Engineer: A loop phenylalanine sits amid the site on our target, a DUF4625 domain-containing protein from Chitinophaga. The target sequence is: MKKILLLCVLALAAFSSCKKDDLFDKFVPEVLFYENDRVENADFVSTTLSGGDSEWTVKARVSAPMKLKEIKLYSNDALLETYTDFQLAPNVYNLNYALSGISRQTIVRVDAVDADNKRTSRTFTINVTP

The starting design, a 93-residue minibinder, is: SEMIEDIIEILEVLIIVVLIQMQMVKAKYKQIKKNFKQYLKQLKQAGVSEKELRQKARNLRENYREMMRKKMRKLRSLIRDYRRAKRIEKALQ

A model of the two together, with the target as the first chain:
Amino acid sequence: MKKILLLCVLALAAFSSCKKDDLFDKFVPEVLFYENDRVENADFVSTTLSGGDSEWTVKARVSAPMKLKEIKLYSNDALLETYTDFQLAPNVYNLNYALSGISRQTIVRVDAVDADNKRTSRTFTINVTP
Amino acid sequence: SEMIEDIIEILEVLIIVVLIQMQMVKAKYKQIKKNFKQYLKQLKQAGVSEKELRQKARNLRENYREMMRKKMRKLRSLIRDYRRAKRIEKALQ
């Protein structure tokens, strides 16, 4: 009985440990914002509207090594769009969303989920000058 | 002496567990390689440079190597402990 119980506990630990030591843990979705000319820059996280400008097109490359499951786009915590159809390109989605009526600081958030339920959240800040 | 025999039996089981874990990591790596190839292809189609694509491939290989190195270190430690326990068993009778 003691030996059988010990083997069962160790077998469970072995299988649990392998799941926790997943090679996939470091391969989370990526969100990279870019300007009009598609120059991706991890440091490009804000812009400033001036001179009465009230429009900005949010552009981002969203990618996942483990395939995309869902992308949610928010403006100041209000959900704008949910994307779930990635049949043509399961690993890379080019997000392009036109915002209008921008009159105050707007924090855009992109939440990406992969098929392994790993999550990445990135924000882009749109500042408005008088 | 019954204690040392129990310790030896536990170490034998732990060695087997680590060997199984290593085979499972190998199987996962083979699966990941297939999926990662498609991922890199789509990134290339999206305009990602060959340099960046090669770096992503290196990162996958290094992650696998690090996981296997950890398992190998654990295995070596268990084998060392097993050999010590066997020496103690022989010294006791």

Analyst: That is target F27, which the binder meets with its first and second helices. Every structure and binding effect we discuss comes from a computational prediction, with no laboratory measurement behind it.

Engineer: Each step makes swaps in the binder and compares the result with the running best. True or false: N63W, in helix 2, strengthens binding.

Analyst: False; predicted binding is essentially unchanged. The asparagine touches target L23 and F27 and hydrogen-bonds to the L23 backbone. Tryptophan gives up L23 and lies against target K26 and F27, apparently an even trade. The start remains the running best.

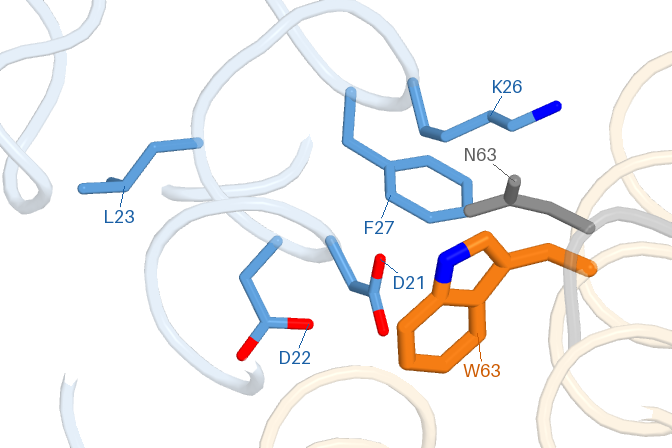
N63W near target L23, K26 and F27, with the old side chain gray, the new one orange and target residues blue. The close-ups each come from a single predicted structure, whose polar contacts are dashed; the text counts only contacts that most of the models share.

Engineer: Do Q38N and Q42I, in helix 1, undermine what the running best does well?

Analyst: Yes, predicted binding is far worse. Binder Q38 only grazes the target, whereas Q42 contacts target A89, N91 and V92, hydrogen-bonding to the N91 side chain and the backbones of N91 and V92. An isoleucine side chain cannot make those bonds. That is a plausible cause, but the swaps come together and the variant cannot be placed reliably.

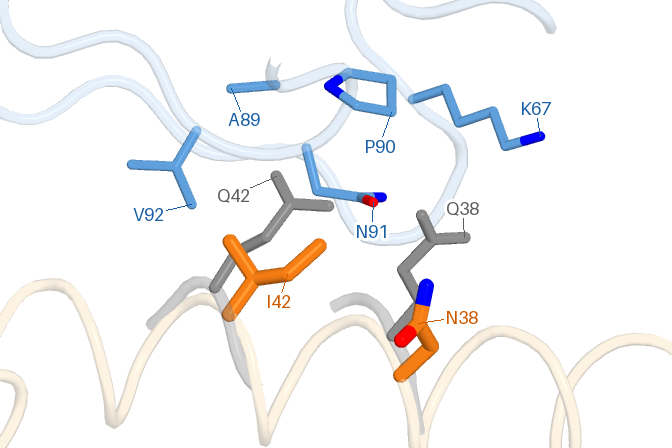
Q42I and Q38N with target A89, P90, N91 and V92.

Engineer: Would you keep or drop Q42M combined with L60V in helix 2?

Analyst: Drop it; modelled binding suffers. Methionine still touches target N91 but loses the glutamine's hydrogen bonds, while valine retains the leucine's contact with target F27. I again suspect the missing polar bonds, though the smaller valine may contribute.

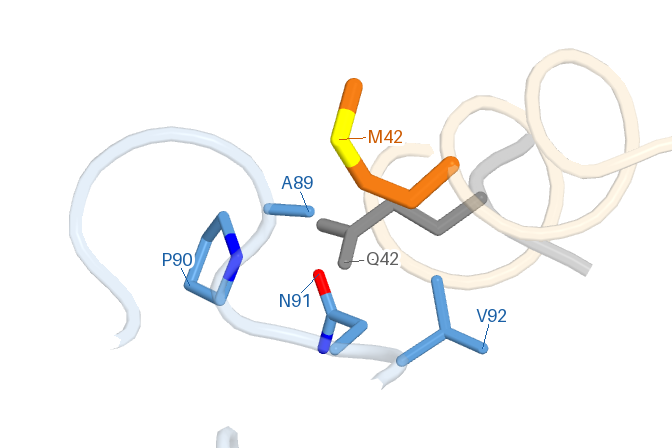
Q42M with target A89, P90, N91 and V92.

Engineer: True or false: V17Y in helix 1, with N63L in helix 2, strengthens binding.

Analyst: False; the prediction is about level, so neither is retained. The binder shifts, and its position 17 moves from target L10 and A14 to L12 and A13. Leucine 63 loses the backbone hydrogen bond but rests against target L23, K26 and F27, suggesting that bond is dispensable.

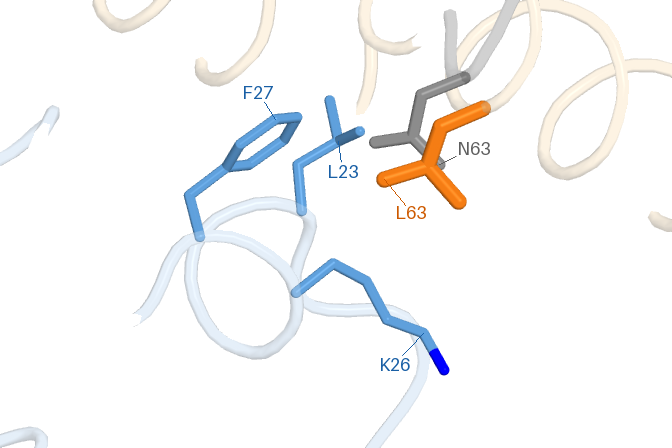
N63L with target L23, K26 and F27.

Engineer: Do E9D and K28W, both in helix 1, undermine the running best?

Analyst: No, the variant is predicted to keep pace, without replacing it. The shorter aspartate loosens a contact with target K3. Tryptophan covers target C18, K19 and L23, where lysine only skimmed C18. Binder V13 and V17 lose target L10, however, so gains and losses may cancel.

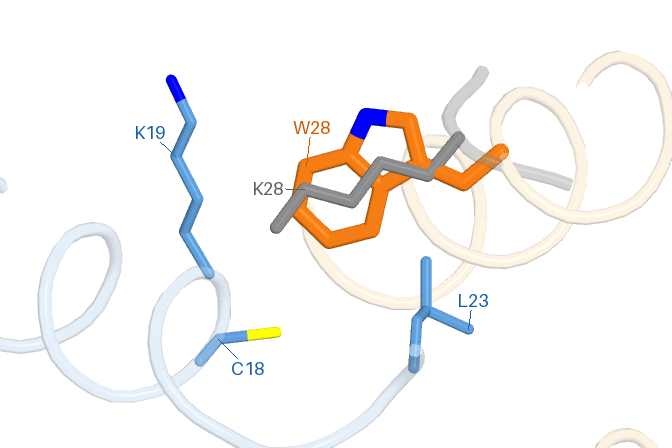
K28W with target C18, K19 and L23.

Engineer: Would you keep Y39V, in helix 1, or drop it?

Analyst: Drop it; computed binding suffers badly. The tyrosine nestles against target loop residues A64, P65 and N91, and with valine no dependable arrangement emerges. As this swap comes alone, the loss belongs to position 39. A short, branched side chain probably cannot span the surface the ring covers.

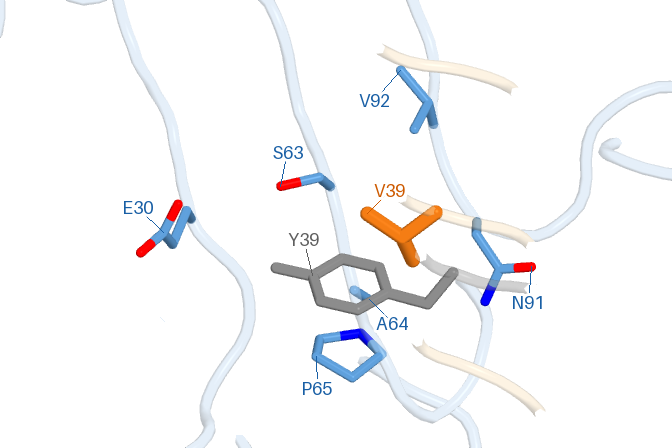
Y39V with target S63, A64, P65 and N91.

Engineer: True or false: L43Y in helix 1, together with N63L, strengthens binding.

Analyst: False; predicted binding gets much weaker. Tyrosine adds target S63 to the leucine's V92 contact, and binder L63 again meets target L23, K26 and F27. But binder F36 loses both target F27 and P65. Since N63L was tolerated in another pairing, I suspect the bulky tyrosine lifts the helix away, though this step doesn't isolate it.

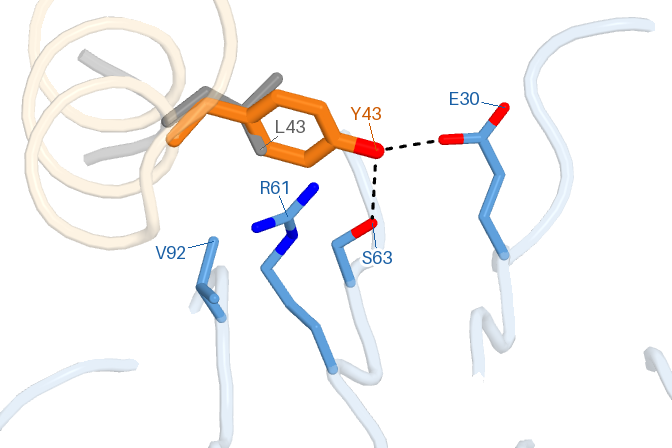
L43Y with target E30, R61, S63 and V92.

Engineer: Does L43M undermine the running best?

Analyst: No, it keeps pace in the prediction, and leucine stays. Methionine holds target V92 and reaches R61 and S63, while binder N63 and M67 shed some contacts. A flexible hydrophobic chain seems to fit here without offering a net gain.

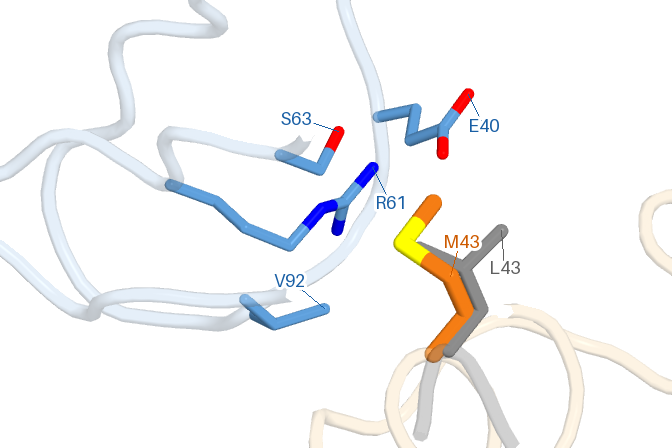
L43M with target E40, R61, S63 and V92.

Engineer: Keep or drop the helix 1 pair K28R and Y39E?

Analyst: Drop it; binding is expected to suffer. Arginine reaches target F24, which lysine did not. Glutamate hydrogen-bonds to target S63 and keeps P65 and N91, but loses A64. Taken with Y39V, this suggests the aromatic ring is hard to replace, although arginine's share is unknown.

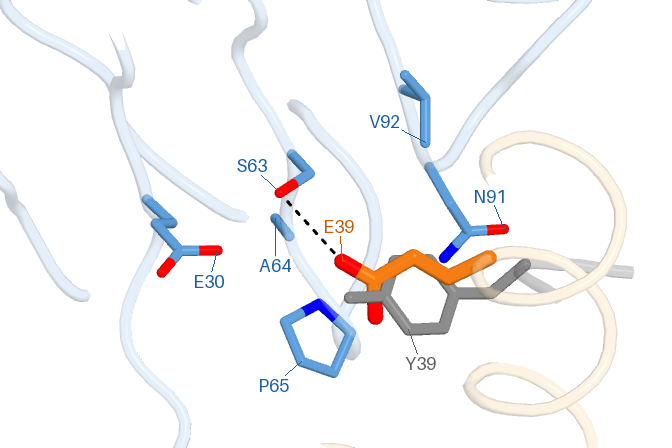
Y39E with target S63, A64, P65 and N91.

Engineer: True or false: D6P and K28Q, in helix 1, strengthen binding.

Analyst: True, predicted binding improves, and this becomes the running best. Proline gives up the aspartate's salt bridge to target K2 and finds no lasting partner. Glutamine, replacing a largely idle lysine, hydrogen-bonds to target D22 and the L23 backbone while leaning on L23 and F24. Binder I32 also gains target F27. The amide looks well suited to this partly polar patch, but the credit belongs to the pair.

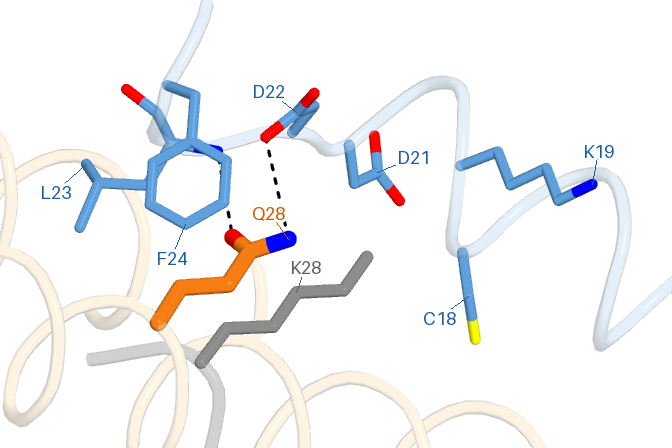
K28Q with target D22, L23 and F24.

Engineer: Do Q23A and A46D, in helix 1, undermine that design?

Analyst: No, modelled binding holds level, and neither is carried forward. Binder position 23 stays clear of the target either way. Where alanine 46 made only glancing contact, aspartate forms salt bridges with target R38 and R61, hydrogen-bonds to N94 and touches V92. The contacts don't explain the lack of gain; perhaps stripping water from those charges offsets it.

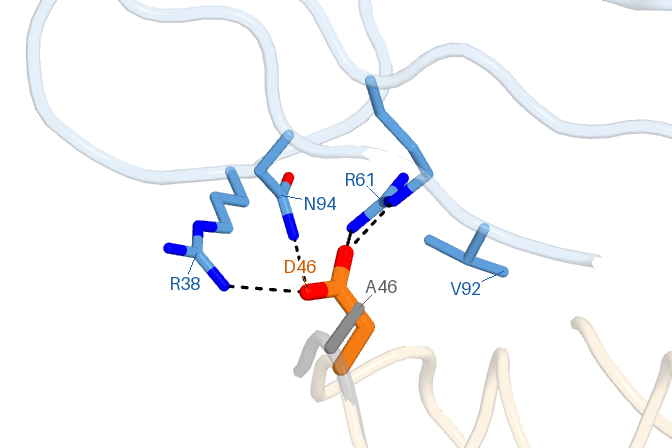
A46D with target R38, R61, V92 and N94.

Engineer: Would you keep V25I in helix 1 with E52K in helix 2?

Analyst: Either way; predicted binding hardly shifts, so the running best stands. Isoleucine, like valine, merely brushes target D21 and L23. Lysine turns a faint contact with target E40 into a salt bridge, but such pairs often contribute little when water competes for them.

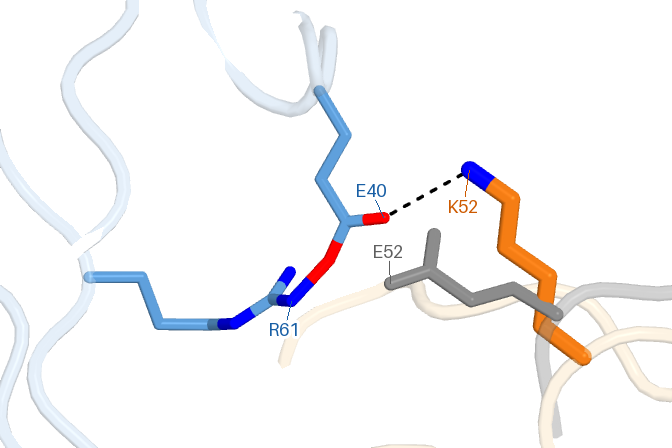
E52K with target E40 and R61.

Engineer: True or false: I32L, in helix 1, strengthens binding.

Analyst: True, computed binding improves, and the swap joins the running best. Leucine preserves the isoleucine's contacts with target L23, F24 and F27 and adds M66. The two are the same size, so moving the branch farther from the backbone probably gives a better fit to this hydrophobic cluster.

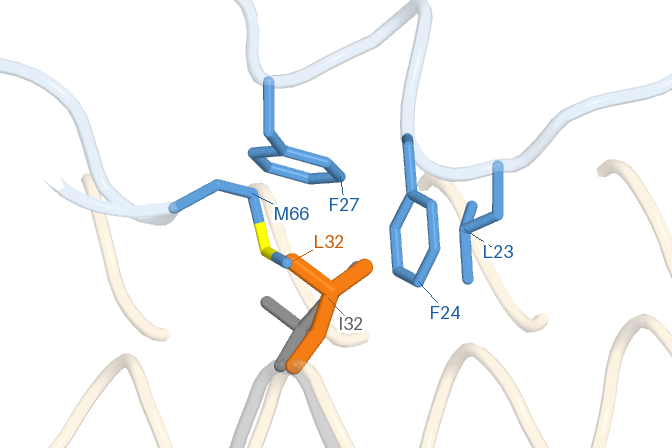
I32L with target L23, F24, F27 and M66.

Engineer: Do N35I in helix 1 and V48A in the connecting loop undermine the running best?

Analyst: No, they are predicted to build on it, and both are carried forward. Asparagine scarcely reached target P65 and M66, whereas isoleucine settles against M66. Position 48 stays at the fringe, near target R61. Extra hydrophobic contact is a likely benefit, though neither swap is isolated. The gain comes despite binder E52 and K56 approaching like charges, target E30 and R61 respectively.

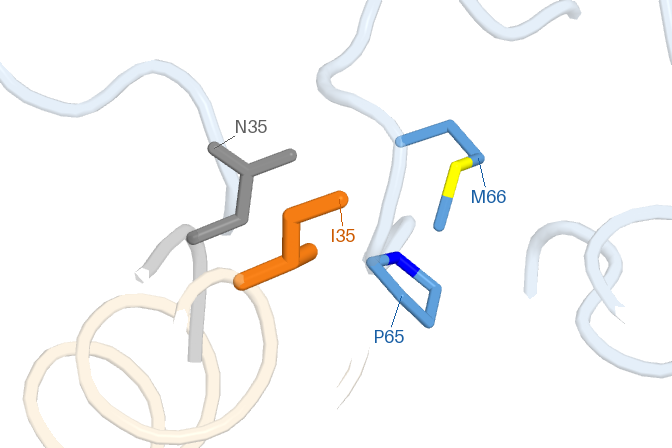
N35I with target P65 and M66.

Engineer: Would you keep F36E, in helix 1, or drop it?

Analyst: Drop it; predicted binding suffers. Phenylalanine spans target F27 and P65, while glutamate retains only F27. Binder Y39 gains a hydrogen bond to target S63, but that apparently cannot repay losing a ring and putting a charge against a nonpolar surface.

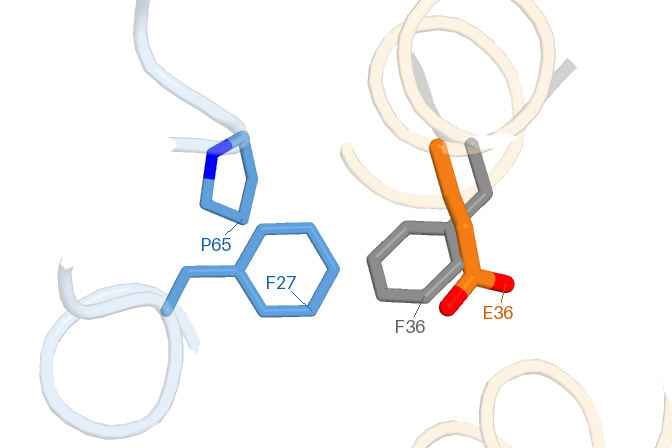
F36E with target F27 and P65.

Engineer: True or false: F36Y with E52R strengthens binding.

Analyst: False; modelled binding gets weaker, so both are dropped. Tyrosine still meets target F27 and P65. Arginine reverses the glutamate's charge relationships, pairing with target E30 and E40 but facing like charge at R61. Binder Q42 also loses its bond to the target V92 backbone. The added hydroxyl or the long arginine could be responsible; the contacts don't settle which.

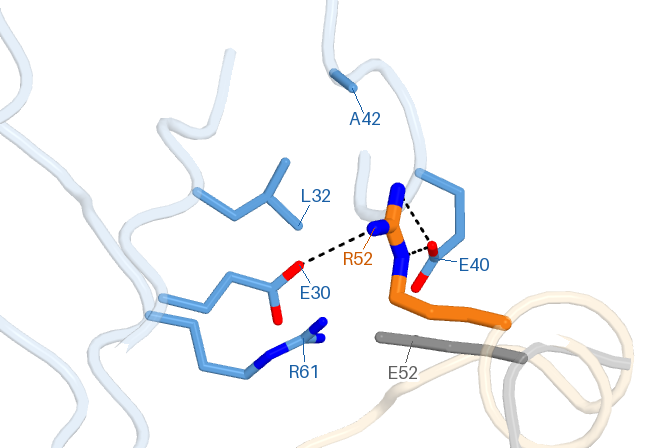
E52R with target E30, E40 and R61.

Engineer: Do E52N and K71Y, in helix 2, undermine the running best?

Analyst: No, they keep pace in the prediction, and the running best is unchanged. Asparagine exchanges the glutamate's mixed attraction and repulsion for a hydrogen bond to target E40. Tyrosine replaces the lysine's salt bridge to target D21 with a hydrogen bond. Neutral polar groups seem acceptable at both places, even as binder Q42 slips off target V92.

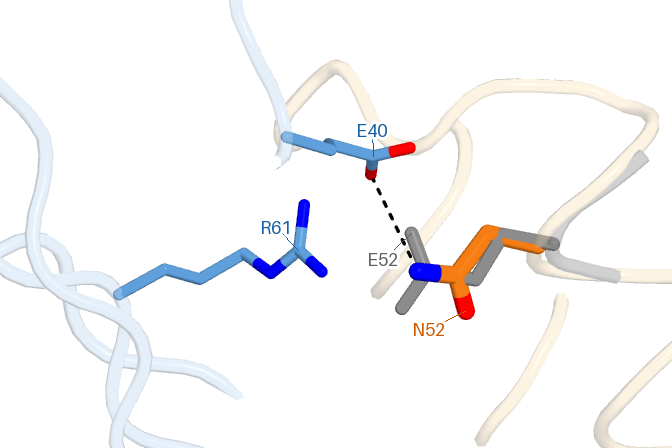
E52N with target E40 and R61.

Engineer: Which design ranks best overall?

Analyst: The one carrying D6P, K28Q, I32L, N35I and V48A. It is predicted to bind far better than the start, with a confidently modelled interface. Its sequence is: SEMIEPIIEILEVLIIVVLIQMQMVKAQYKQLKKIFKQYLKQLKQAGASEKELRQKARNLRENYREMMRKKMRKLRSLIRDYRRAKRIEKALQ

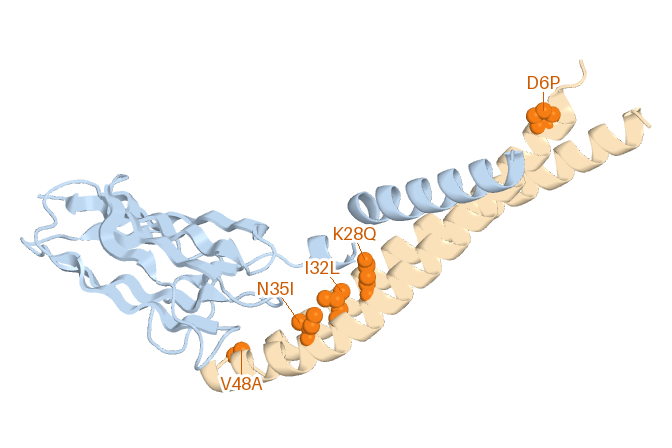
The whole final complex, with the target pale blue, the binder pale orange and side chains that differ from the start as orange spheres.

Engineer: So what does this target want from a binder?

Analyst: The predictions favor a hydrophobic face on helix 1 against target L23, F24, F27, P65 and M66. On the binder, that means leucine at 32, phenylalanine at 36, tyrosine at 39 and probably isoleucine at 35, with leucine or methionine at 43 against target V92. They also favor designs with a glutamine near each end of that face, Q28 bonding to the target's L23 backbone and Q42 to its N91 and V92, though that evidence comes from paired swaps.

They argue against shrinking binder Y39 or putting a negative charge at 36. Less directly, they disfavor glutamate at 39, nonpolar replacements for Q42, tyrosine at 43, and F36Y combined with E52R. Binder position 63 appears tolerant, and variants adding salt bridges at 46 or 52 bring no predicted gain. Close hydrophobic fit, flanked by well-placed hydrogen bonds, is what the predictions favor most.